# Mutating a minibinder against a DUF3237 protein

A glutamine stood out on the target's binding surface, a polar residue on a strand among several hydrophobic side chains. The target was a DUF3237 domain-containing protein from Oscillospiraceae, and its partner was a 68-residue minibinder. All structures and outcomes here were computed from models of the interface, not measured.

Target sequence: MTELIVTINVTTYDAYMFDSENSRVVMIPFSGVAEGNYFAGKTIADGIDTQITAGGSFTLSARYMLEGTDRSGEKCRLFIENNGTSLDNCVPKIYTDSKELAFLESARLTADVECVANGVVVRIYMHS

Starting binder sequence: DLEFVKEVDSLDGFRLIAGDLDEDGDVYYYYFDLEAEEDDDDNVLRLLKIERDEDGDLIYYFYRPRRR

Predicted complex (target, then binder):
């Protein structure tokens, strides 16, 4: 069973990067607005998506914190770390101070990242 | 499937969105073309491949997805 937990509309900002013989590092600041039945909110500071090409591999890691409301209407925060090897192969981890959403901390999650104008749409799914 | 668009000397006029690894193991970077005209096909996404020449200098190639 696969259930959509949250959709995050991300706006990316100018990236910082270097490219060497051994590695390429790309650091992408972003902000986001989350919508869904479980949580609605926005980033409280710019998130950072760090993408590294080294040793014949590619990885991405995004870390960000959102503040908003859970399904009970209570104010809460989510911290999300999304790690992957491609935009279609991401495993997010969610931490939260919401009692309603605490089950997400042990949930089996995946994320899809779709490129759009000015940013990405991130969809986080729970699998049971 | 990708269509070659052009080689560029700089990334001015483009906004980086995200990198991705394709099924062939190639890394491409999605860019938004900030200078695309409105009467184009409205497909303003570009895919950048970064390569090095024999002297180690960076070469920037832009592609776009085929729409048909």
């Amino acid at each position: 069973m696969t259930e959509l937990i949250v959709t995050i509309n991300v706006t990316t900002y100018d990236a910082y990067m270097f490219d060497s013989e051994n590695s390429r590092v790309v650091m992408i600041p972003f902000s986001g607005v989350a919508e869904g039945n479980y949580f609605a909110g926005k980033t409280i500071a710019d998130g950072i998506d760090t993408q590294i090409t080294a040793g014949g591999s590619f990885t991405l890691s995004a870390r960000y914190m959102l503040e908003g409301t859970d399904r009970s209407g209570e104010k809460c925060r989510l911290f999300i770390e999304n790690n992957g090897t491609s935009l279609d192969n991401c495993v997010p981890k969610i931490y939260t101070d919401s009692k309603e959403l605490a089950f997400l901390e042990s949930a089996r999650l995946t994320a899809d990242v779709e490129c759009v104008a000015n940013g990405v749409v991130v969809r986080i799914y729970m699998h049971s | 499937d990708l269509e070659f668009v052009k080689e560029v000397d700089s990334l001015d006029g483009f906004r980086l969105i995200a990198g991705d690894l394709d099924e062939d193991g190639d890394v491409y970077y999605y860019y938004f073309d900030l200078e695309a005209e409105e009467d184009d096909d409205d497909n303003v996404l570009r895919l950048l491949k970064i390569e090095r020449d024999e002297d180690g200098d960076l070469i920037y190639y832009f592609y776009r997805p085929r729409r048909r």

That glutamine, target Q51, made a hydrogen bond with the backbone of binder G19. The binder used mainly its second and third strands, laying L16 against target V26 and I28, V27 against target F58, and Y30 against target L87 and C115. Each candidate was made from the best design so far, the current lead, and compared with it. Mutations always refer to the binder.

## Candidate 1: A18S

The predicted binding call for A18S was a gain. Alanine, on strand 2, had rested against target L87, whereas serine hydrogen-bonded to target Q51. A hydroxyl probably suited this spot because it supplied a polar partner with little extra bulk. This candidate became the current lead.

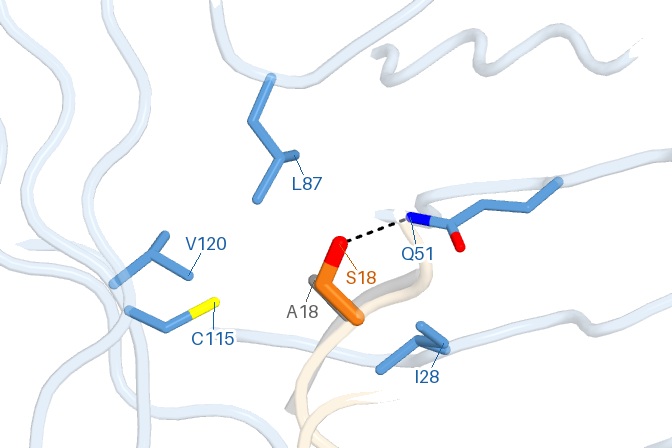
A18S beside target Q51 and L87, with the old side chain in gray, the new one in orange and target residues in blue. These views use one predicted model apiece and draw its polar contacts as dashes; the text goes by what most predictions agree on, which may be fewer bonds.

## Candidate 2: D20Q+V27I+F32I

In the models, D20Q+V27I+F32I appeared to compromise binding. Binder Q20 kept aspartate's contacts with target L87 and added a hydrogen bond to target D88. On strand 3, I27 reached target T53 as well as F58, and I32 retained phenylalanine's partners. Target L87 gained contact with binder S18 but lost binder Y30. These contacts did not explain the decline, and the mutations were dropped.

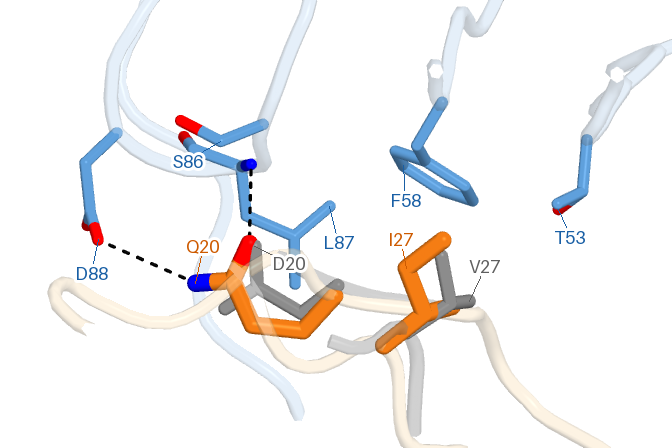
D20Q and V27I with target T53, F58, L87 and D88.

## Candidate 3: S18Y+Y29T+F32E

The computed affinity of S18Y+Y29T+F32E came out far behind the current lead. Binder S18 had bonded to target Q51, Y29 had covered target R24 and V26, and F32 had met target A117 and N118. The variant could not be placed reliably on the target, so its contacts were unknown. Crowding at position 18 and lost aromatic packing were both plausible causes.

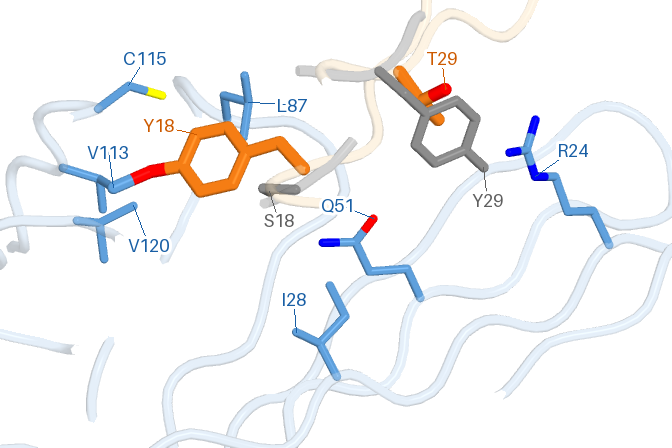
S18Y and Y29T with target R24, Q51 and L87.

## Candidate 4: D20I

For D20I, the prediction was a large loss of binding. Aspartate, on strand 2, had lain against target L87 and hydrogen-bonded to its backbone. No dependable binding arrangement emerged with isoleucine. Its side chain cannot form hydrogen bonds, which suggested that hydrophobic contact alone was a poor substitute for this polar anchor.

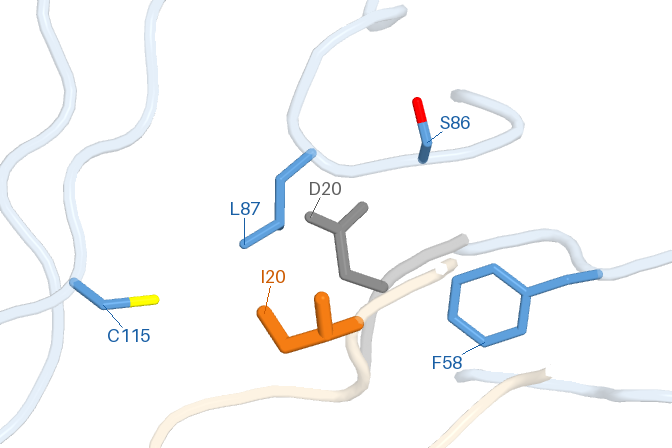
D20I near target F58, S86 and L87.

## Candidate 5: V27E

V27E appeared to weaken modelled binding. Valine had touched the ring of target F58, while glutamate instead lay against target T53 and hydrogen-bonded to it. Binder L16 also lost target V26. The new bond probably did not repay the lost hydrophobic packing and the cost of partly burying a charge.

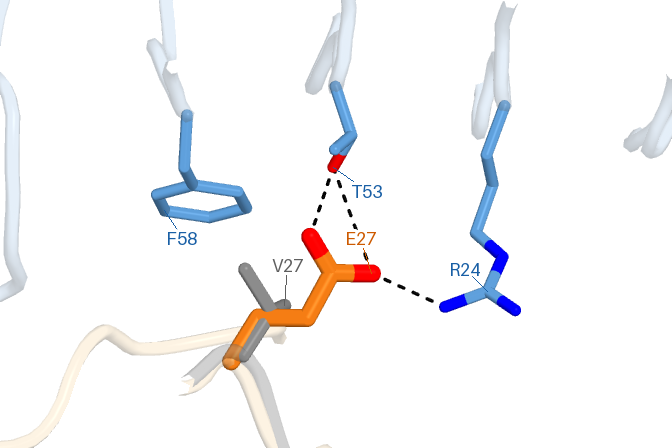
V27E with target R24, T53 and F58.

## Candidate 6: G19K

Set against the current lead, G19K fell far behind in predicted affinity. Glycine had bonded to target Q51 through its backbone, and the lysine variant had no trustworthy placement. Having no side chain, glycine probably let strand 2 approach the target more closely than a long, charged residue could.

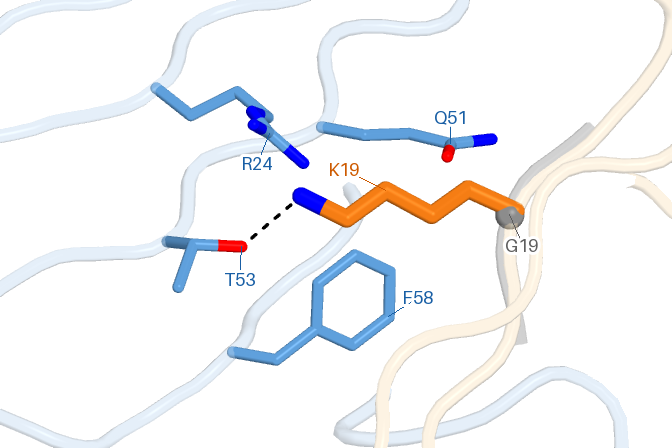
G19K among target R24, Q51, T53 and F58.

## Candidate 7: V27S+Y29N+V44L

The computed verdict on V27S+Y29N+V44L was a large loss. Binder V27 had contacted target F58, Y29 had contacted target R24 and V26, and V44, on strand 4, had contacted target V116. The new complex was too uncertain to interpret. Small polar residues may have stripped useful packing from strand 3, although V44L could also have contributed.

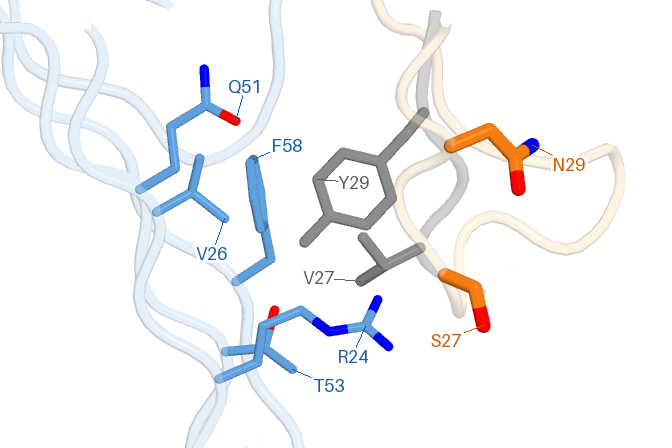
Y29N and V27S with target R24, V26, T53 and F58.

## Candidate 8: L16R+S18L+F32Y

By prediction, L16R+S18L+F32Y appeared to damage binding severely. The mutations put a charge where L16 had met the hydrophobic target V26 and I28, removed the hydroxyl that bonded to target Q51, and enlarged the ring beside target A117 and N118. Without a credible model of the complex, their effects could not be traced.

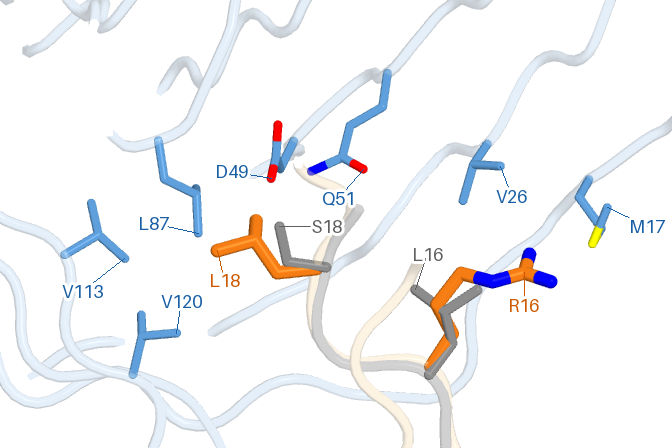
S18L and L16R with target V26, Q51 and L87.

## Candidate 9: D20K+L21Y+Y30K

The expected affinity of D20K+L21Y+Y30K trailed the current lead by a wide margin. Binder D20 and Y30 had both contacted target L87, with Y30 also reaching target C115, while L21 had met target F58. The variant's position was unresolved. Lysines were plausibly ill suited to this largely nonpolar patch, but no mutation was isolated. The current lead still carried only A18S.

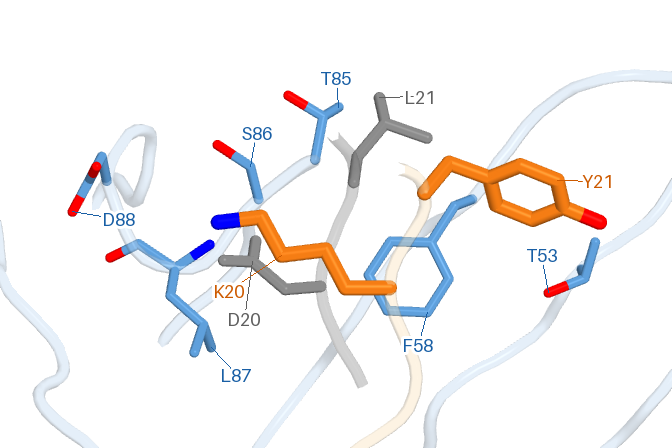
L21Y and D20K, laid onto the earlier design's pose, near target F58, S86, L87 and D88.

## Candidate 10: L16Y+F32L+D39E

The modelled binding call for L16Y+F32L+D39E was a gain. Binder Y16 preserved leucine's packing against target V26 and I28, touched target A15 and hydrogen-bonded to target Q51. Binder L32 kept target A117 but lost target N118, and the loop residue E39 grazed target A117, where aspartate had made no lasting contact.

Elsewhere, binder V27 reached target T53, Y29 exchanged its contact with target V26 for a hydrogen bond to that threonine, and D41 met target V116. Tyrosine's ring and hydroxyl seemed well matched to a hydrophobic patch bordering a glutamine, though the credit belonged to the whole set. All three mutations were carried forward.

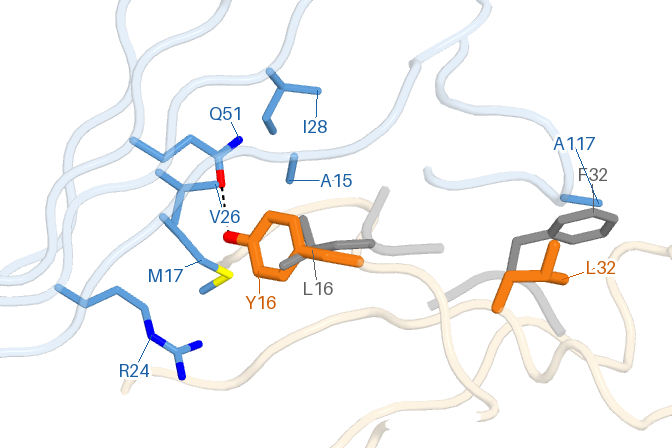
L16Y and F32L with target V26, I28, Q51 and A117.

## Candidate 11: Y29F+L32N+A36G

In the calculations, Y29F+L32N+A36G appeared to boost binding. Binder F29 stayed against target R24 and replaced tyrosine's hydrogen bond to target T53 with packing. Binder N32 kept contact with target A117 and added a hydrogen bond to its backbone. Loop position 36 had no persistent target contact before or after.

Loops often leave backbone groups free to pair, so an amide may have suited the target here, but its share of the gain was unknown. This candidate became the current lead.

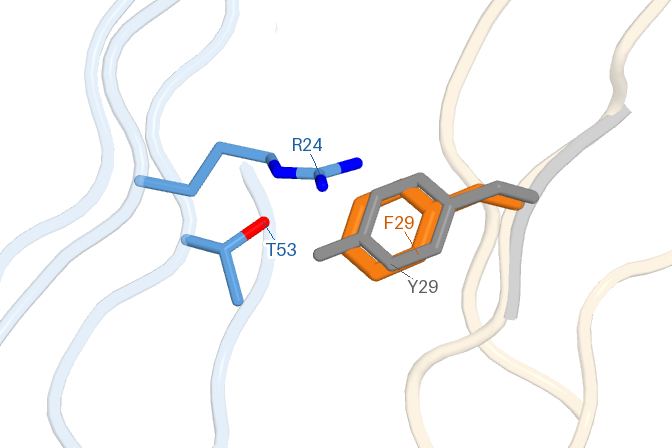
Y29F beside target R24 and T53.

## Candidate 12: I17Q+F29L+N32S

The predicted affinity of I17Q+F29L+N32S came out far behind the current lead. Binder Q17 kept isoleucine's contacts with target C115 and G119, adding hydrogen bonds to target T12 and the A117 backbone. Binder S32 preserved asparagine's interactions. However, L29 no longer reached target T53, and binder Y31 lost its hydrogen bond to target R24. Those losses, or the cost of removing water from Q17, may have outweighed the added bonds.

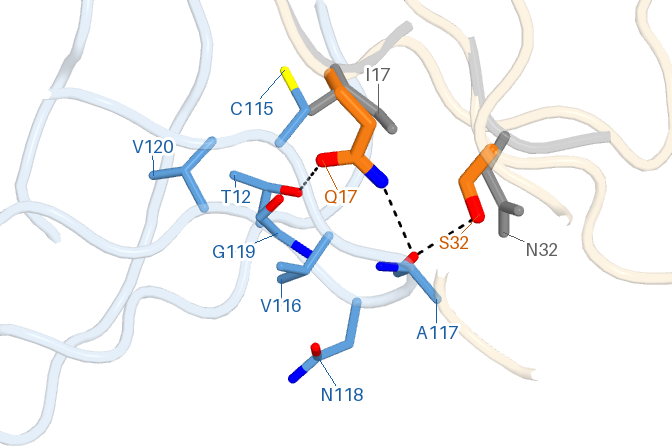
I17Q and N32S with target T12, C115, A117 and G119.

## Candidate 13: R15A+I17A+D41S

For R15A+I17A+D41S, the computed result was a large loss. Binder R15 had only brushed target T12 and D14, but I17 had lain against target C115 and G119, and D41 had touched target V116 and bonded to the A117 backbone. No reliable complex was obtained. Shortening these side chains together probably loosened the hold on that target loop.

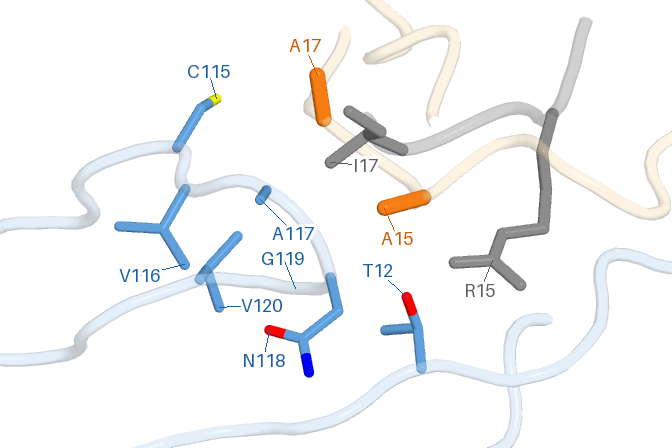
I17A and R15A with target T12, C115 and G119.

## Candidate 14: S18G+D20E+Y31Q

S18G+D20E+Y31Q appeared to reduce predicted binding sharply. The original side chains had hydrogen-bonded to target Q51, the L87 backbone and R24, respectively, and the variant found no convincing placement. Glycine lacks the hydroxyl, glutamate is longer than aspartate and glutamine is shorter than tyrosine, so any of those bonds could have been disrupted.

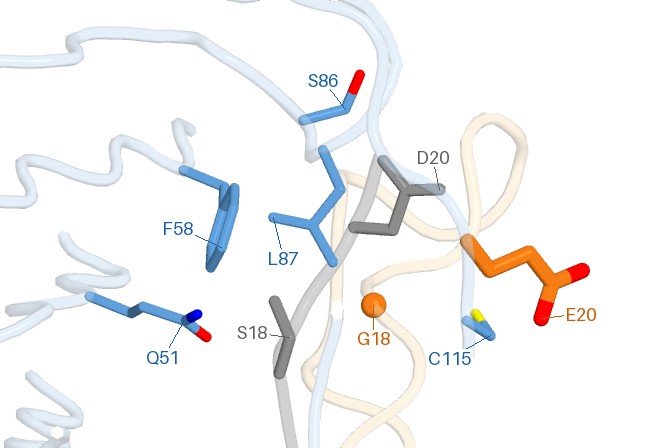
D20E and S18G with target Q51, S86 and L87.

## Candidate 15: S18A+N32Y+V44I

The modelled affinity of S18A+N32Y+V44I came out about even with the current lead, which was retained. Binder A18 traded the bond to target Q51 for contact with target L87. Binder Y32 touched target A117 without bonding to it, and position 44 shifted from target V116 and A117 to C115 and V116. Binder R15 gained a bond to the target A117 backbone, while I17 lost target G119. Since serine alone had earlier beaten alanine, the other changes may have compensated for its removal.

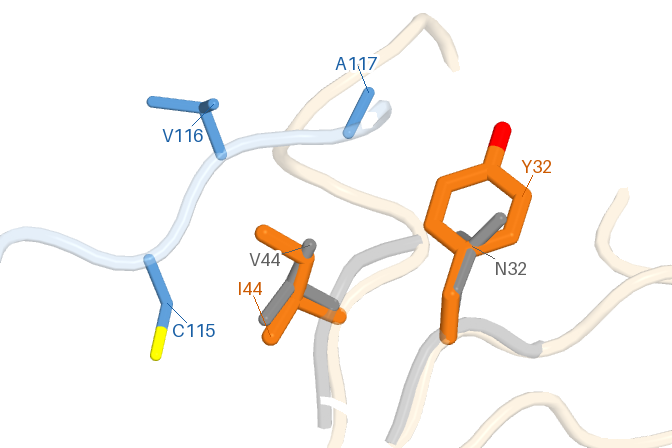
V44I and N32Y with target C115, V116 and A117.

## Candidate 16: V27Y

The predicted binding call for V27Y was a loss. Tyrosine retained valine's contacts with target T53 and F58 and extended to target G56 and S57, hydrogen-bonding to their backbones. Meanwhile, binder Y31 lost its bond to target R24. The larger ring may have shifted strand 3, gaining local contacts at the expense of overall fit.

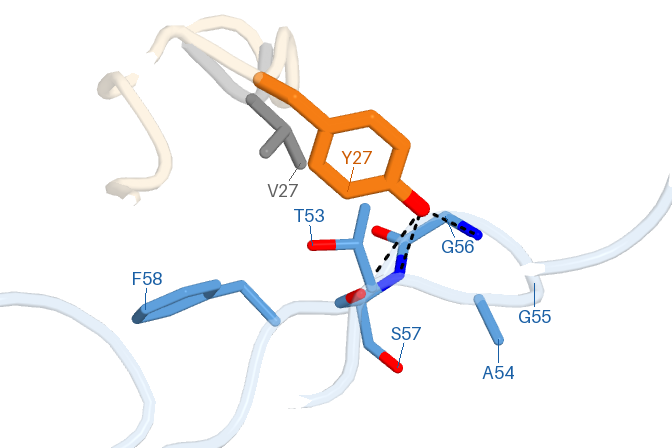
V27Y with target T53, G56, S57 and F58.

## Candidate 17: V27A+F29G+D41L

In the models, V27A+F29G+D41L appeared to compromise binding badly. Binder A27 kept target T53 but lost F58. Binder G29 gave up target R24 and T53, and L41 gave up target V116 and A117. New hydrogen bonds from binder R15 to target T12 and A117 apparently could not offset so much lost contact.

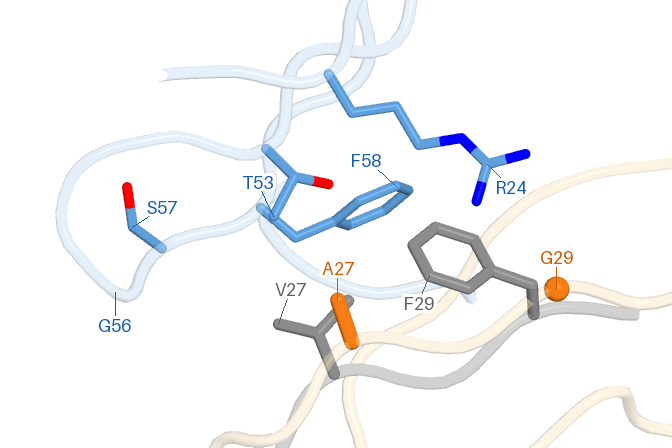
V27A and F29G with target R24, T53 and F58.

## The final design: L16Y+A18S+Y29F+F32N+A36G+D39E

Candidate 11 was the best design overall, combining its mutations with those inherited from candidates 1 and 10. Its predicted binding was far better than that of the starting design, and its interface was modelled with confidence.

Final binder sequence: DLEFVKEVDSLDGFRYISGDLDEDGDVYFYYNDLEGEEEDDDNVLRLLKIERDEDGDLIYYFYRPRRR

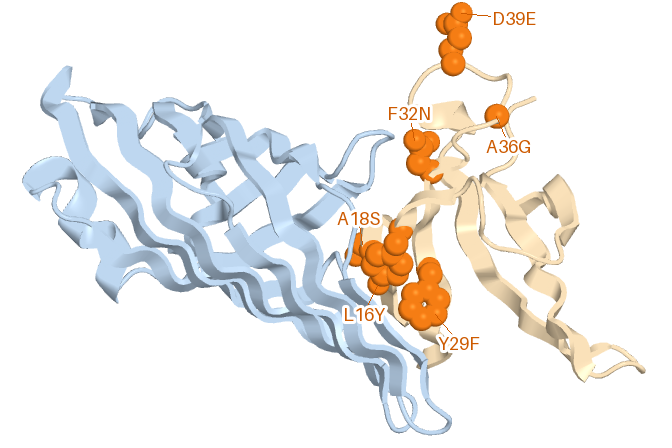
The final complex, with the target in pale blue, the binder in pale orange and side chains that differ from the start as orange spheres.

## What this target wanted from a binder

On strand 2, the predictions favored hydrogen bonds converging on target Q51 from tyrosine at position 16, serine at 18 and the backbone of glycine at 19. That tyrosine also covered target V26 and I28. Alongside these, they favored hydrophobic isoleucine at 17 against target C115 and aspartate at 20 against the target L87 backbone. Single mutations supported the choices at 18, 19 and 20, although alanine at 18 was tolerated in one combination.

On strand 3, they favored compact valine at 27 against target T53 and F58, and aromatic residues at 29 to 31 facing target R24, T53, L87 and C115. Binder N32 and D41 supplied polar partners for the target A117 backbone, with nonpolar V44 packed alongside. Apart from position 27, these preferences rested on combined mutations and were less certain.

The predictions argued against lysine at 19, isoleucine at 20, and glutamate or tyrosine at 27. More tentatively, they disfavored bulk at 18, positive charge at 16 or 30, and loss of the ring at 29. Extra hydrogen bonds were no guarantee of better predicted binding, particularly when existing contacts were lost along the way.